# Sequence changes in a nanobody against a DUF1659 protein

The target was a DUF1659 domain-containing protein from Evansella, possibly a single domain of it.

Target sequence: MGDLTSTRLSVVYIADYTTDGDPVFKVRQFRNILPQASNENLFNAAVAISSLQQHELHRVERNNSYELAE

Starting nanobody: QVQLVETGGGLVQAGGSLRLSCAASGNTSSISAYGWYRQAPGKQRELVAAIASLGIIEYADSVQGRFTISRDNAKNAVYLQMNSLTPEDTAVYFCNALTLYPTRGPILYRYWGQGTQVTVSS

Predicted complex (target, then binder):
């Protein structure tokens, strides 16, 4: 009954550091991800896209949303 | 082991359009992502657009909505459609390809084309 309705990929970069050494994060979200995509393929795509920009890759997240039915 | 050749640059009036092409040859089956970068005189090279698998595309804020990156895997080619051009888009545009080997942590190799000049006159 819980149908997967959307998948979101979030790619978290370290864009800078504060003077105290704490990271400043930049998040890019991708909303048109096919729900059947494997975690491995998503991670590899995220690593590839992140490597084309200047900021260090910190974390890759997958978020699935499900429509609940009775 | 990957060679990239850009074409399609030139002189165009402001408000005009231009389509850049990048043809890849060599060990192209290992390419995980393509990028378009640009470098204006006296400025650092900046990412304009990138495309990876699974429909993952990034744009620089300055070109969002005006530029479209696409790829043709059968031709090993990547394209940049540039619309509503302004003089601030004047730069040498470079194609970049990235190969990714995920075993033992990702090993990344980058390949660059020679660049193609885009000049937008007012």
């Amino acid at each position: 009954m819980g149908d997967l309705t959307s998948t979101r990929l979030s790619v978290v970069y370290i864009a800078d550091y504060t003077t105290d050494g704490d990271p400043v994060f930049k998040v890019r979200q991708f909303r048109n991800i096919l729900p059947q995509a494997s975690n491995e393929n998503l991670f590899n795509a995220a690593v590839a896209i992140s490597s084309l920009q200047q900021h260090e890759l910190h974390r890759v997240e997958r978020n699935n949303s499900y429509e609940l039915a009775e | 082991q990957v060679q990239l050749v850009e074409t399609g640059g030139g002189l165009v009036q402001a408000g005009g359009s231009l389509r850049l092409s990048c043809a890849a040859s060599g060990n192209t089956s290992s390419i995980s992502a393509y990028g378009w970068y640009r470098q204006a005189p006296g400025k650092q090279r900046e990412l304009v657009a990138a495309i990876a698998s699974l429909g993952i595309i990034e744009y620089a804020d300055s070109v969002q909505g005006r530029f479209t990156i696409s790829r043709d895997n059968a031709k090993n080619a990547v394209y940049l459609q540039m619309n509503s051009l302004t003089p601030e888009d004047t730069a040498v545009y470079f194609c970049n390809a990235l190969t990714l080997y995920p075993t033992r942590g990702p090993i990344l190799y980058r390949y660059w084309g020679q660049g193609t000049q885009v000049t937008v006159s007012s």

The target site centered on a largely hydrophobic helical stretch from N41 to L52, bordered by strand residues L9, R28 and F30 and loop residues I33, A37 and Q53. Numbering is sequential along each chain and follows no antibody scheme. All structures and effects of changes were computed, not measured.

## Trial 1

Changing A to V at position 33 in CDR1 was predicted to weaken binding relative to the starting design. The alanine had rested against target A48, whereas the variant could not be placed reliably. A branched side chain may not fit so close to the helix.

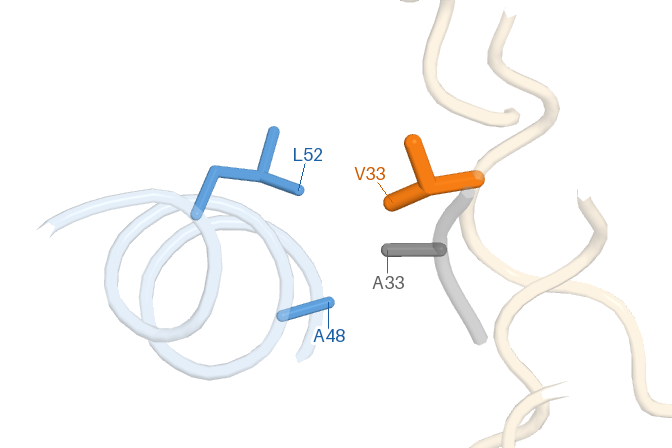
A to V at position 33 near target A48 and L52, with the old side chain gray, the new one orange and target residues blue. Only one of the repeated predictions is pictured each time, with dashes for its possible hydrogen bonds; the text goes by what most predictions agree on, which may be fewer bonds.

## Trial 2

Y to L at position 34 in CDR1 gave a predicted loss. The tyrosine had only grazed target L52, and the variant's binding mode was uncertain, so the contacts did not explain the result.

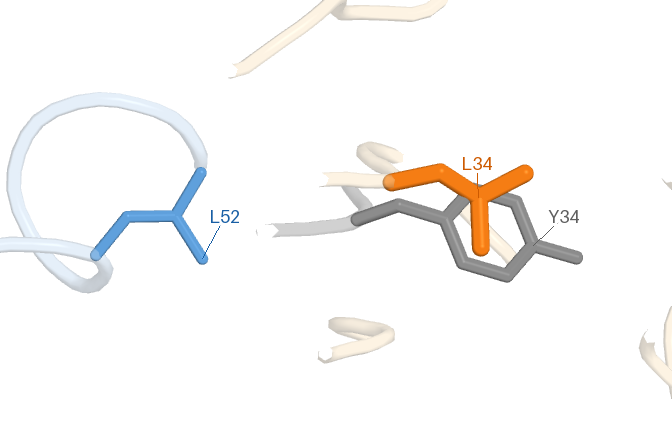
Y to L at position 34, with target L52.

## Trial 3

Together, I to L at position 51, L to D at 54, P to I at 102 and R to Y at 110 were predicted to be damaging. No dependable complex emerged. Binder L54 had lain against target A37, N41 and L42, and binder R110 had hydrogen-bonded to the backbone of target S51. A charge beside target L42 may have been costly, but no change was tested alone.

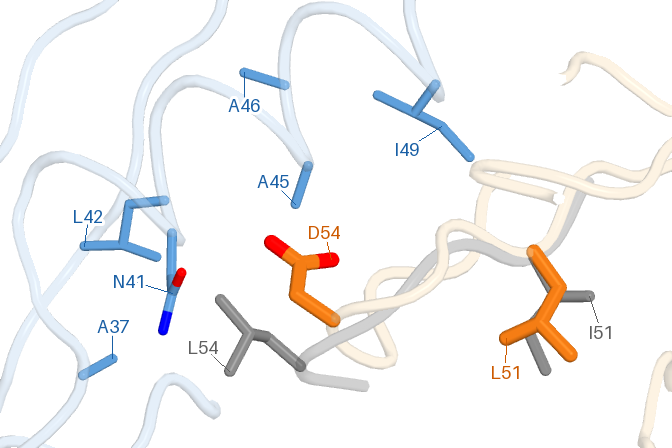
L to D at position 54 and I to L at 51, overlaid on the earlier pose near target A37, N41, L42 and I49.

## Trial 4

A variant with Y to F at position 34, G to W at 35, A to Y at 50 and E to V at 58 was predicted to bind more weakly. Its placement was unresolved. Binder G35 and A50 had faced target L52, where large rings may not fit, and valine could not keep the salt bridge from binder E58 to target R28.

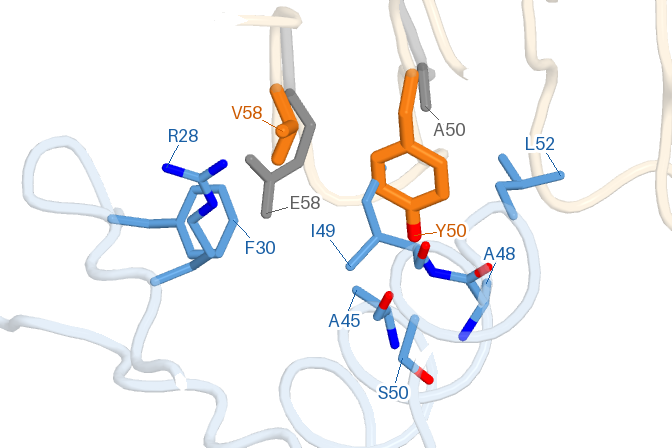
A to Y at position 50 and E to V at 58, overlaid on the earlier pose near target R28, F30, I49 and L52.

## Trial 5

A to I at position 33 produced a predicted loss, leaving the starting design as the running best. As with valine, no reliable binding mode was found, suggesting little room beside target A48.

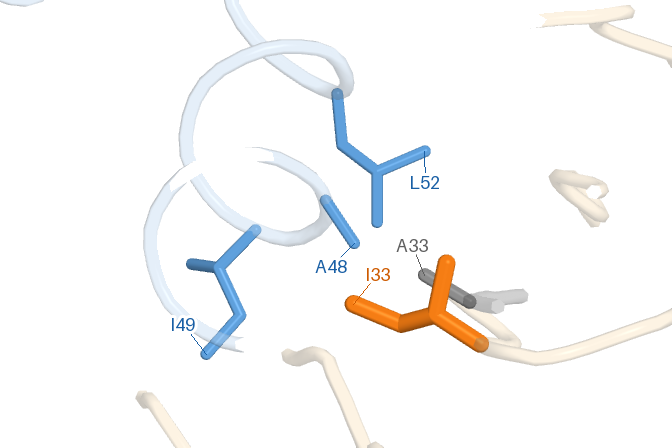
A to I at position 33, with target A48, I49 and L52.

## Trial 6

With I to L at position 56 in CDR2, the nanobody was predicted to bind much more tightly and became the running best. Leucine kept the contacts with target L9, F30 and I49 and exchanged target I33 for A45. Branching farther from the backbone probably suited this hydrophobic pocket between strands and helix.

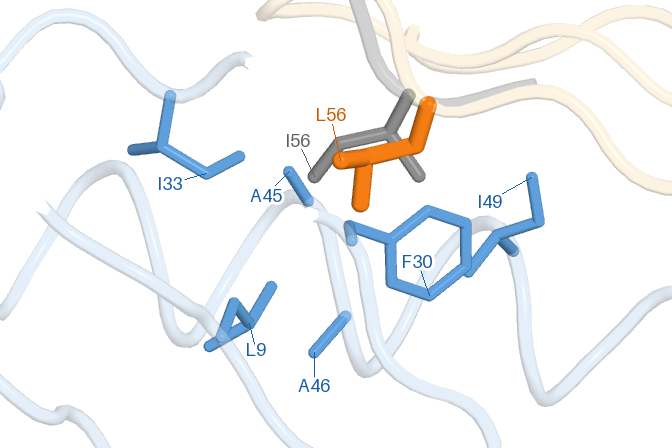
I to L at position 56 among target L9, F30, I33, A45 and I49.

## Trial 7

E to N at position 58 in CDR2 was predicted to be damaging. Glutamate had formed a salt bridge with target R28 and touched target F30 and I49. Asparagine reached only the arginine, and its neutral hydrogen bond was probably a poor substitute for the charge pair.

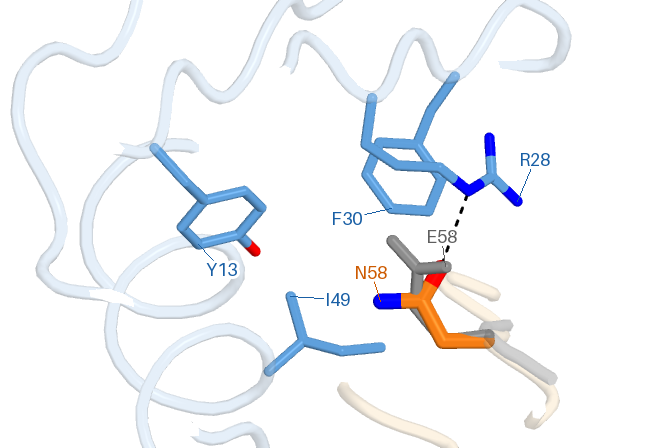
E to N at position 58, with target R28, F30 and I49.

## Trial 8

Combining Y to Q at position 34, L to F at 56 and R to A at 110 caused a large predicted loss. The variant had no well-defined position on the target. Phenylalanine may have overfilled the pocket by target L9 and F30, and alanine lacked arginine's hydrogen-bonding side chain, but these effects could not be separated.

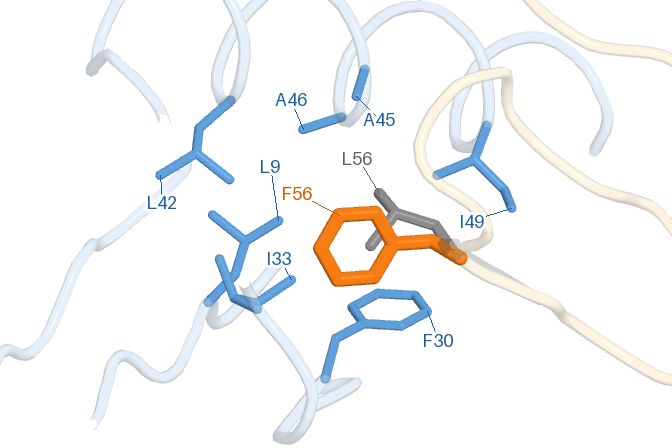
L to F at position 56, overlaid on the earlier pose near target L9, F30, A45 and I49.

## Trial 9

S to Y at position 53 in CDR2 was predicted to weaken binding. Serine had only brushed target A45, whereas both the tyrosine and binder L54 now packed against it. The added contacts did not account for the loss.

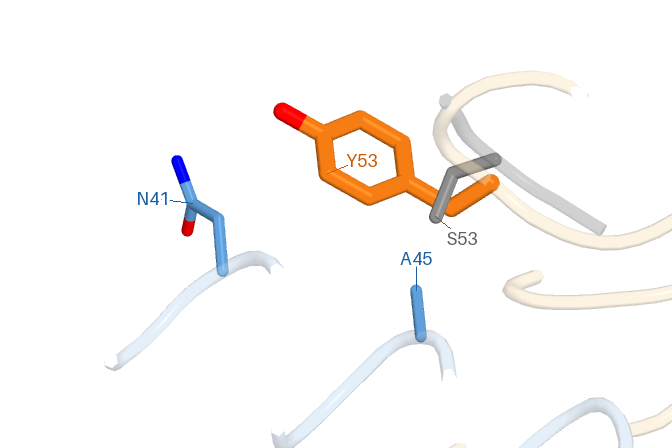
S to Y at position 53, with target N41 and A45.

## Trial 10

S to D at position 32, S to A at 53 and P to M at 102 gave a predicted gain, and all were carried forward. The first two positions stayed at the interface's margin. In CDR3, methionine met target F43 where proline had met target N44, and binder L108 took over from R110 in packing against target S51. Flexible methionine suits an aromatic neighbor, although its contribution was not isolated.

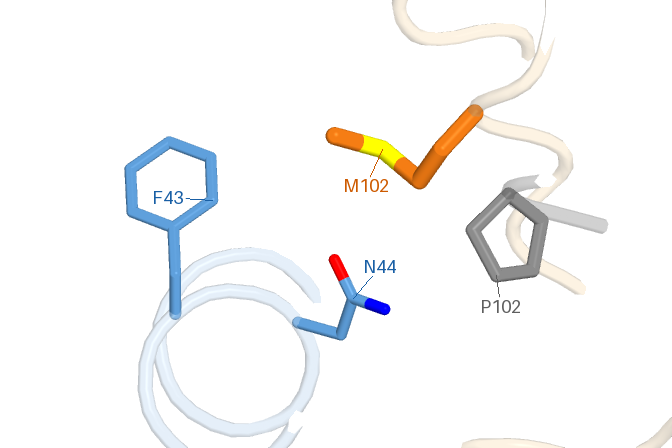
P to M at position 102, with target F43 and N44.

## Trial 11

With A to V at position 33, T to R at 103 and I to V at 107, the design was predicted to bind much more weakly. Positions 103 and 107 made no persistent target contact before or after. Binder V33 kept target A48 but lost L52. Binder Y37 also lost its hydrogen bond to the target L52 backbone, and binder L47 and L98 parted from target Q53 and A48, respectively. Given trial 1, the valine at 33 plausibly wedged the surfaces apart.

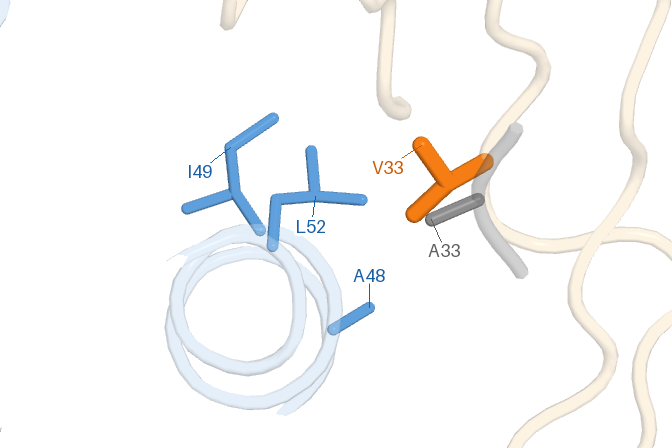
A to V at position 33, with target A48, I49 and L52.

## Trial 12

E to N at position 58, repeated on the newer running best, brought a large predicted loss. This time the complex could not be modelled with confidence, again suggesting that the salt bridge to target R28 mattered.

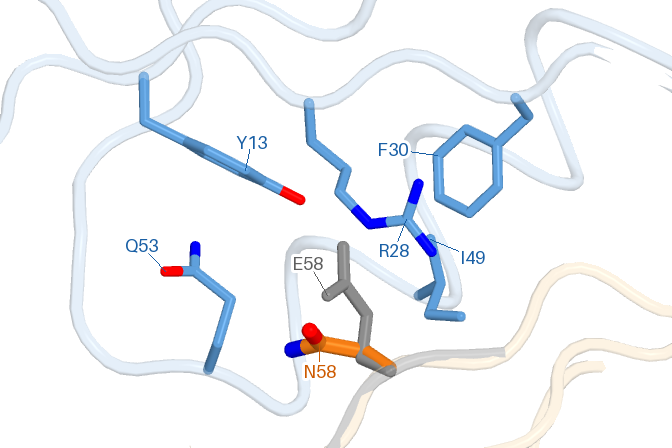
E to N at position 58, overlaid on the earlier pose near target R28, F30 and I49.

## Trial 13

A to S at position 50, I to M at 51 and M to L at 102 were jointly predicted to be highly damaging. Serine still touched target L52, placing a polar group beside a hydrophobic one. Binder residue 51 lost its faint contact with target I49, residue 102 shifted from target F43 to N44, and the binder I57 backbone lost a hydrogen bond to target R28. Any of these could have contributed.

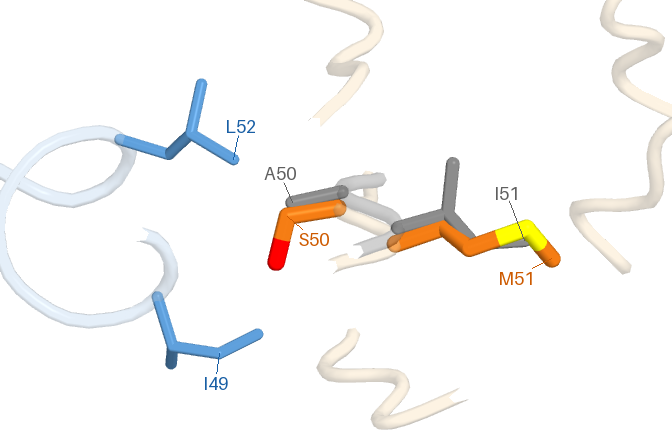
A to S at position 50 and I to M at 51, with target I49 and L52.

## Trial 14

The combination of I to M at position 51, L to H at 54, E to D at 58 and L to K at 108 was predicted to be advantageous and became the running best. Lysine added a hydrogen bond to target S51, one possible source of the gain. Histidine retained target N41 and L42 but not A37, while methionine stayed peripheral. The binder I57 backbone bond to target R28 was lost here too, so it appeared dispensable. Aspartate gave up target F30 and I49, as asparagine had, yet kept the salt bridge, suggesting that charge mattered more than reach.

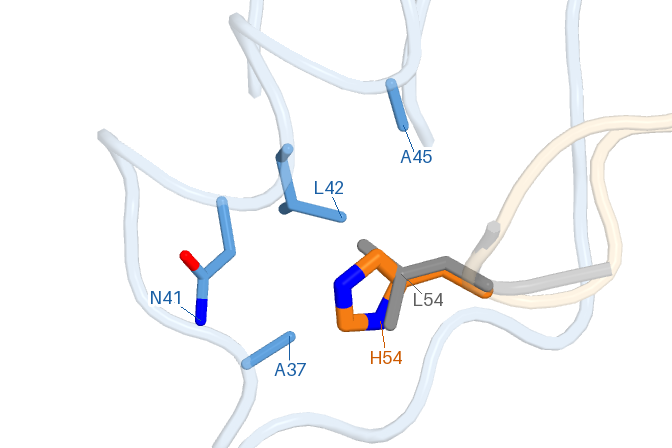
L to H at position 54, with target A37, N41 and L42.

## Trial 15

G to F at position 35, A to W at 50 and R to K at 110 led to a large predicted loss. No trustworthy arrangement of the two proteins was obtained. As in trial 4, aromatic rings replaced small residues facing target L52, making crowding a likely cause.

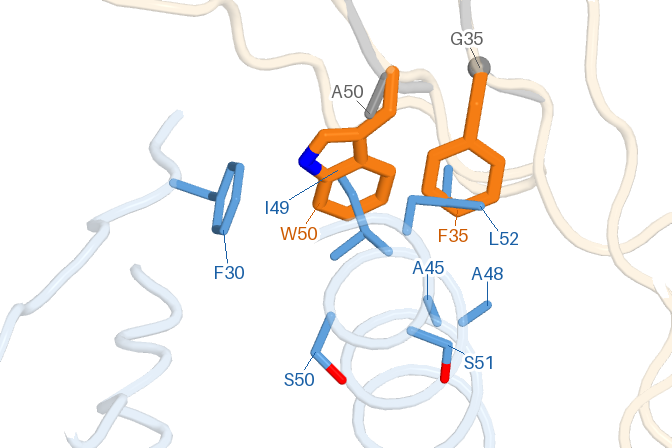
A to W at position 50 and G to F at 35, overlaid on the earlier pose near target A48, I49 and L52.

## Trial 16

H to L at position 54, L to V at 100 and R to S at 110 were predicted to be tolerated, with about unchanged binding, and were not kept. Leucine regained target A37, and binder D58 reached target F30. Meanwhile, valine lost target V47, and binder residues 98 and 110 lost their contacts with target S51. These shifts may have offset one another.

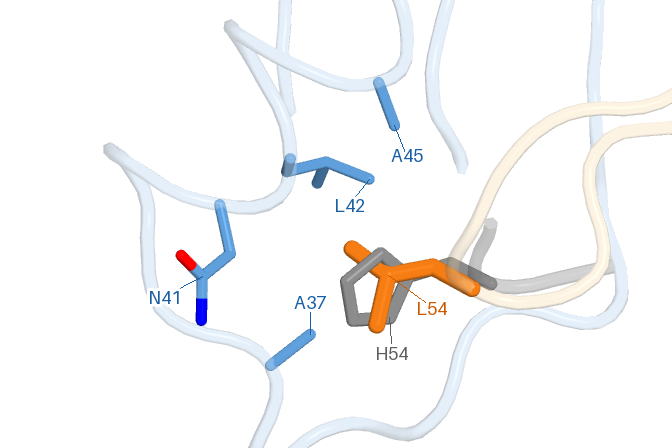
H to L at position 54, with target A37, N41 and L42.

## The final design

The best design came from trial 14. Its interface was modelled with confidence, and it was predicted to bind much more tightly than the start. It carried L56 from trial 6; D32, A53 and M102 from trial 10; and M51, H54, D58 and K108 from trial 14.

Final sequence: QVQLVETGGGLVQAGGSLRLSCAASGNTSSIDAYGWYRQAPGKQRELVAAMAAHGLIDYADSVQGRFTISRDNAKNAVYLQMNSLTPEDTAVYFCNALTLYMTRGPIKYRYWGQGTQVTVSS

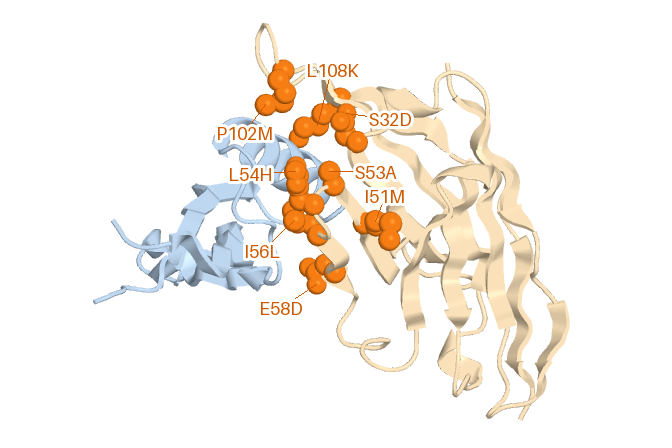
The final complex, with the target pale blue, the binder pale orange and side chains that differ from the start as orange spheres.

## What the target wants from a binder

The predictions favored leucine at binder position 56, in the pocket of target L9, F30, A45 and I49; this was the only gain traced to a single change. They also favored an acidic residue at 58 opposite target R28, and alanines at 33 and 50 against the helix. Binder framework residues Y37 and L47, never varied, held the region around target L52.

With less direct support, the predictions favored methionine at binder position 102 beside target F43 and a hydrogen-bond donor at 108 near target S51. Position 54 accommodated leucine or histidine.

They argued against branched residues at binder position 33, leucine at 34, tyrosine at 53 and removal of the charge at 58. Aromatic residues at 35, 50 or 56 also appeared unfavorable, although these were tested only alongside other changes.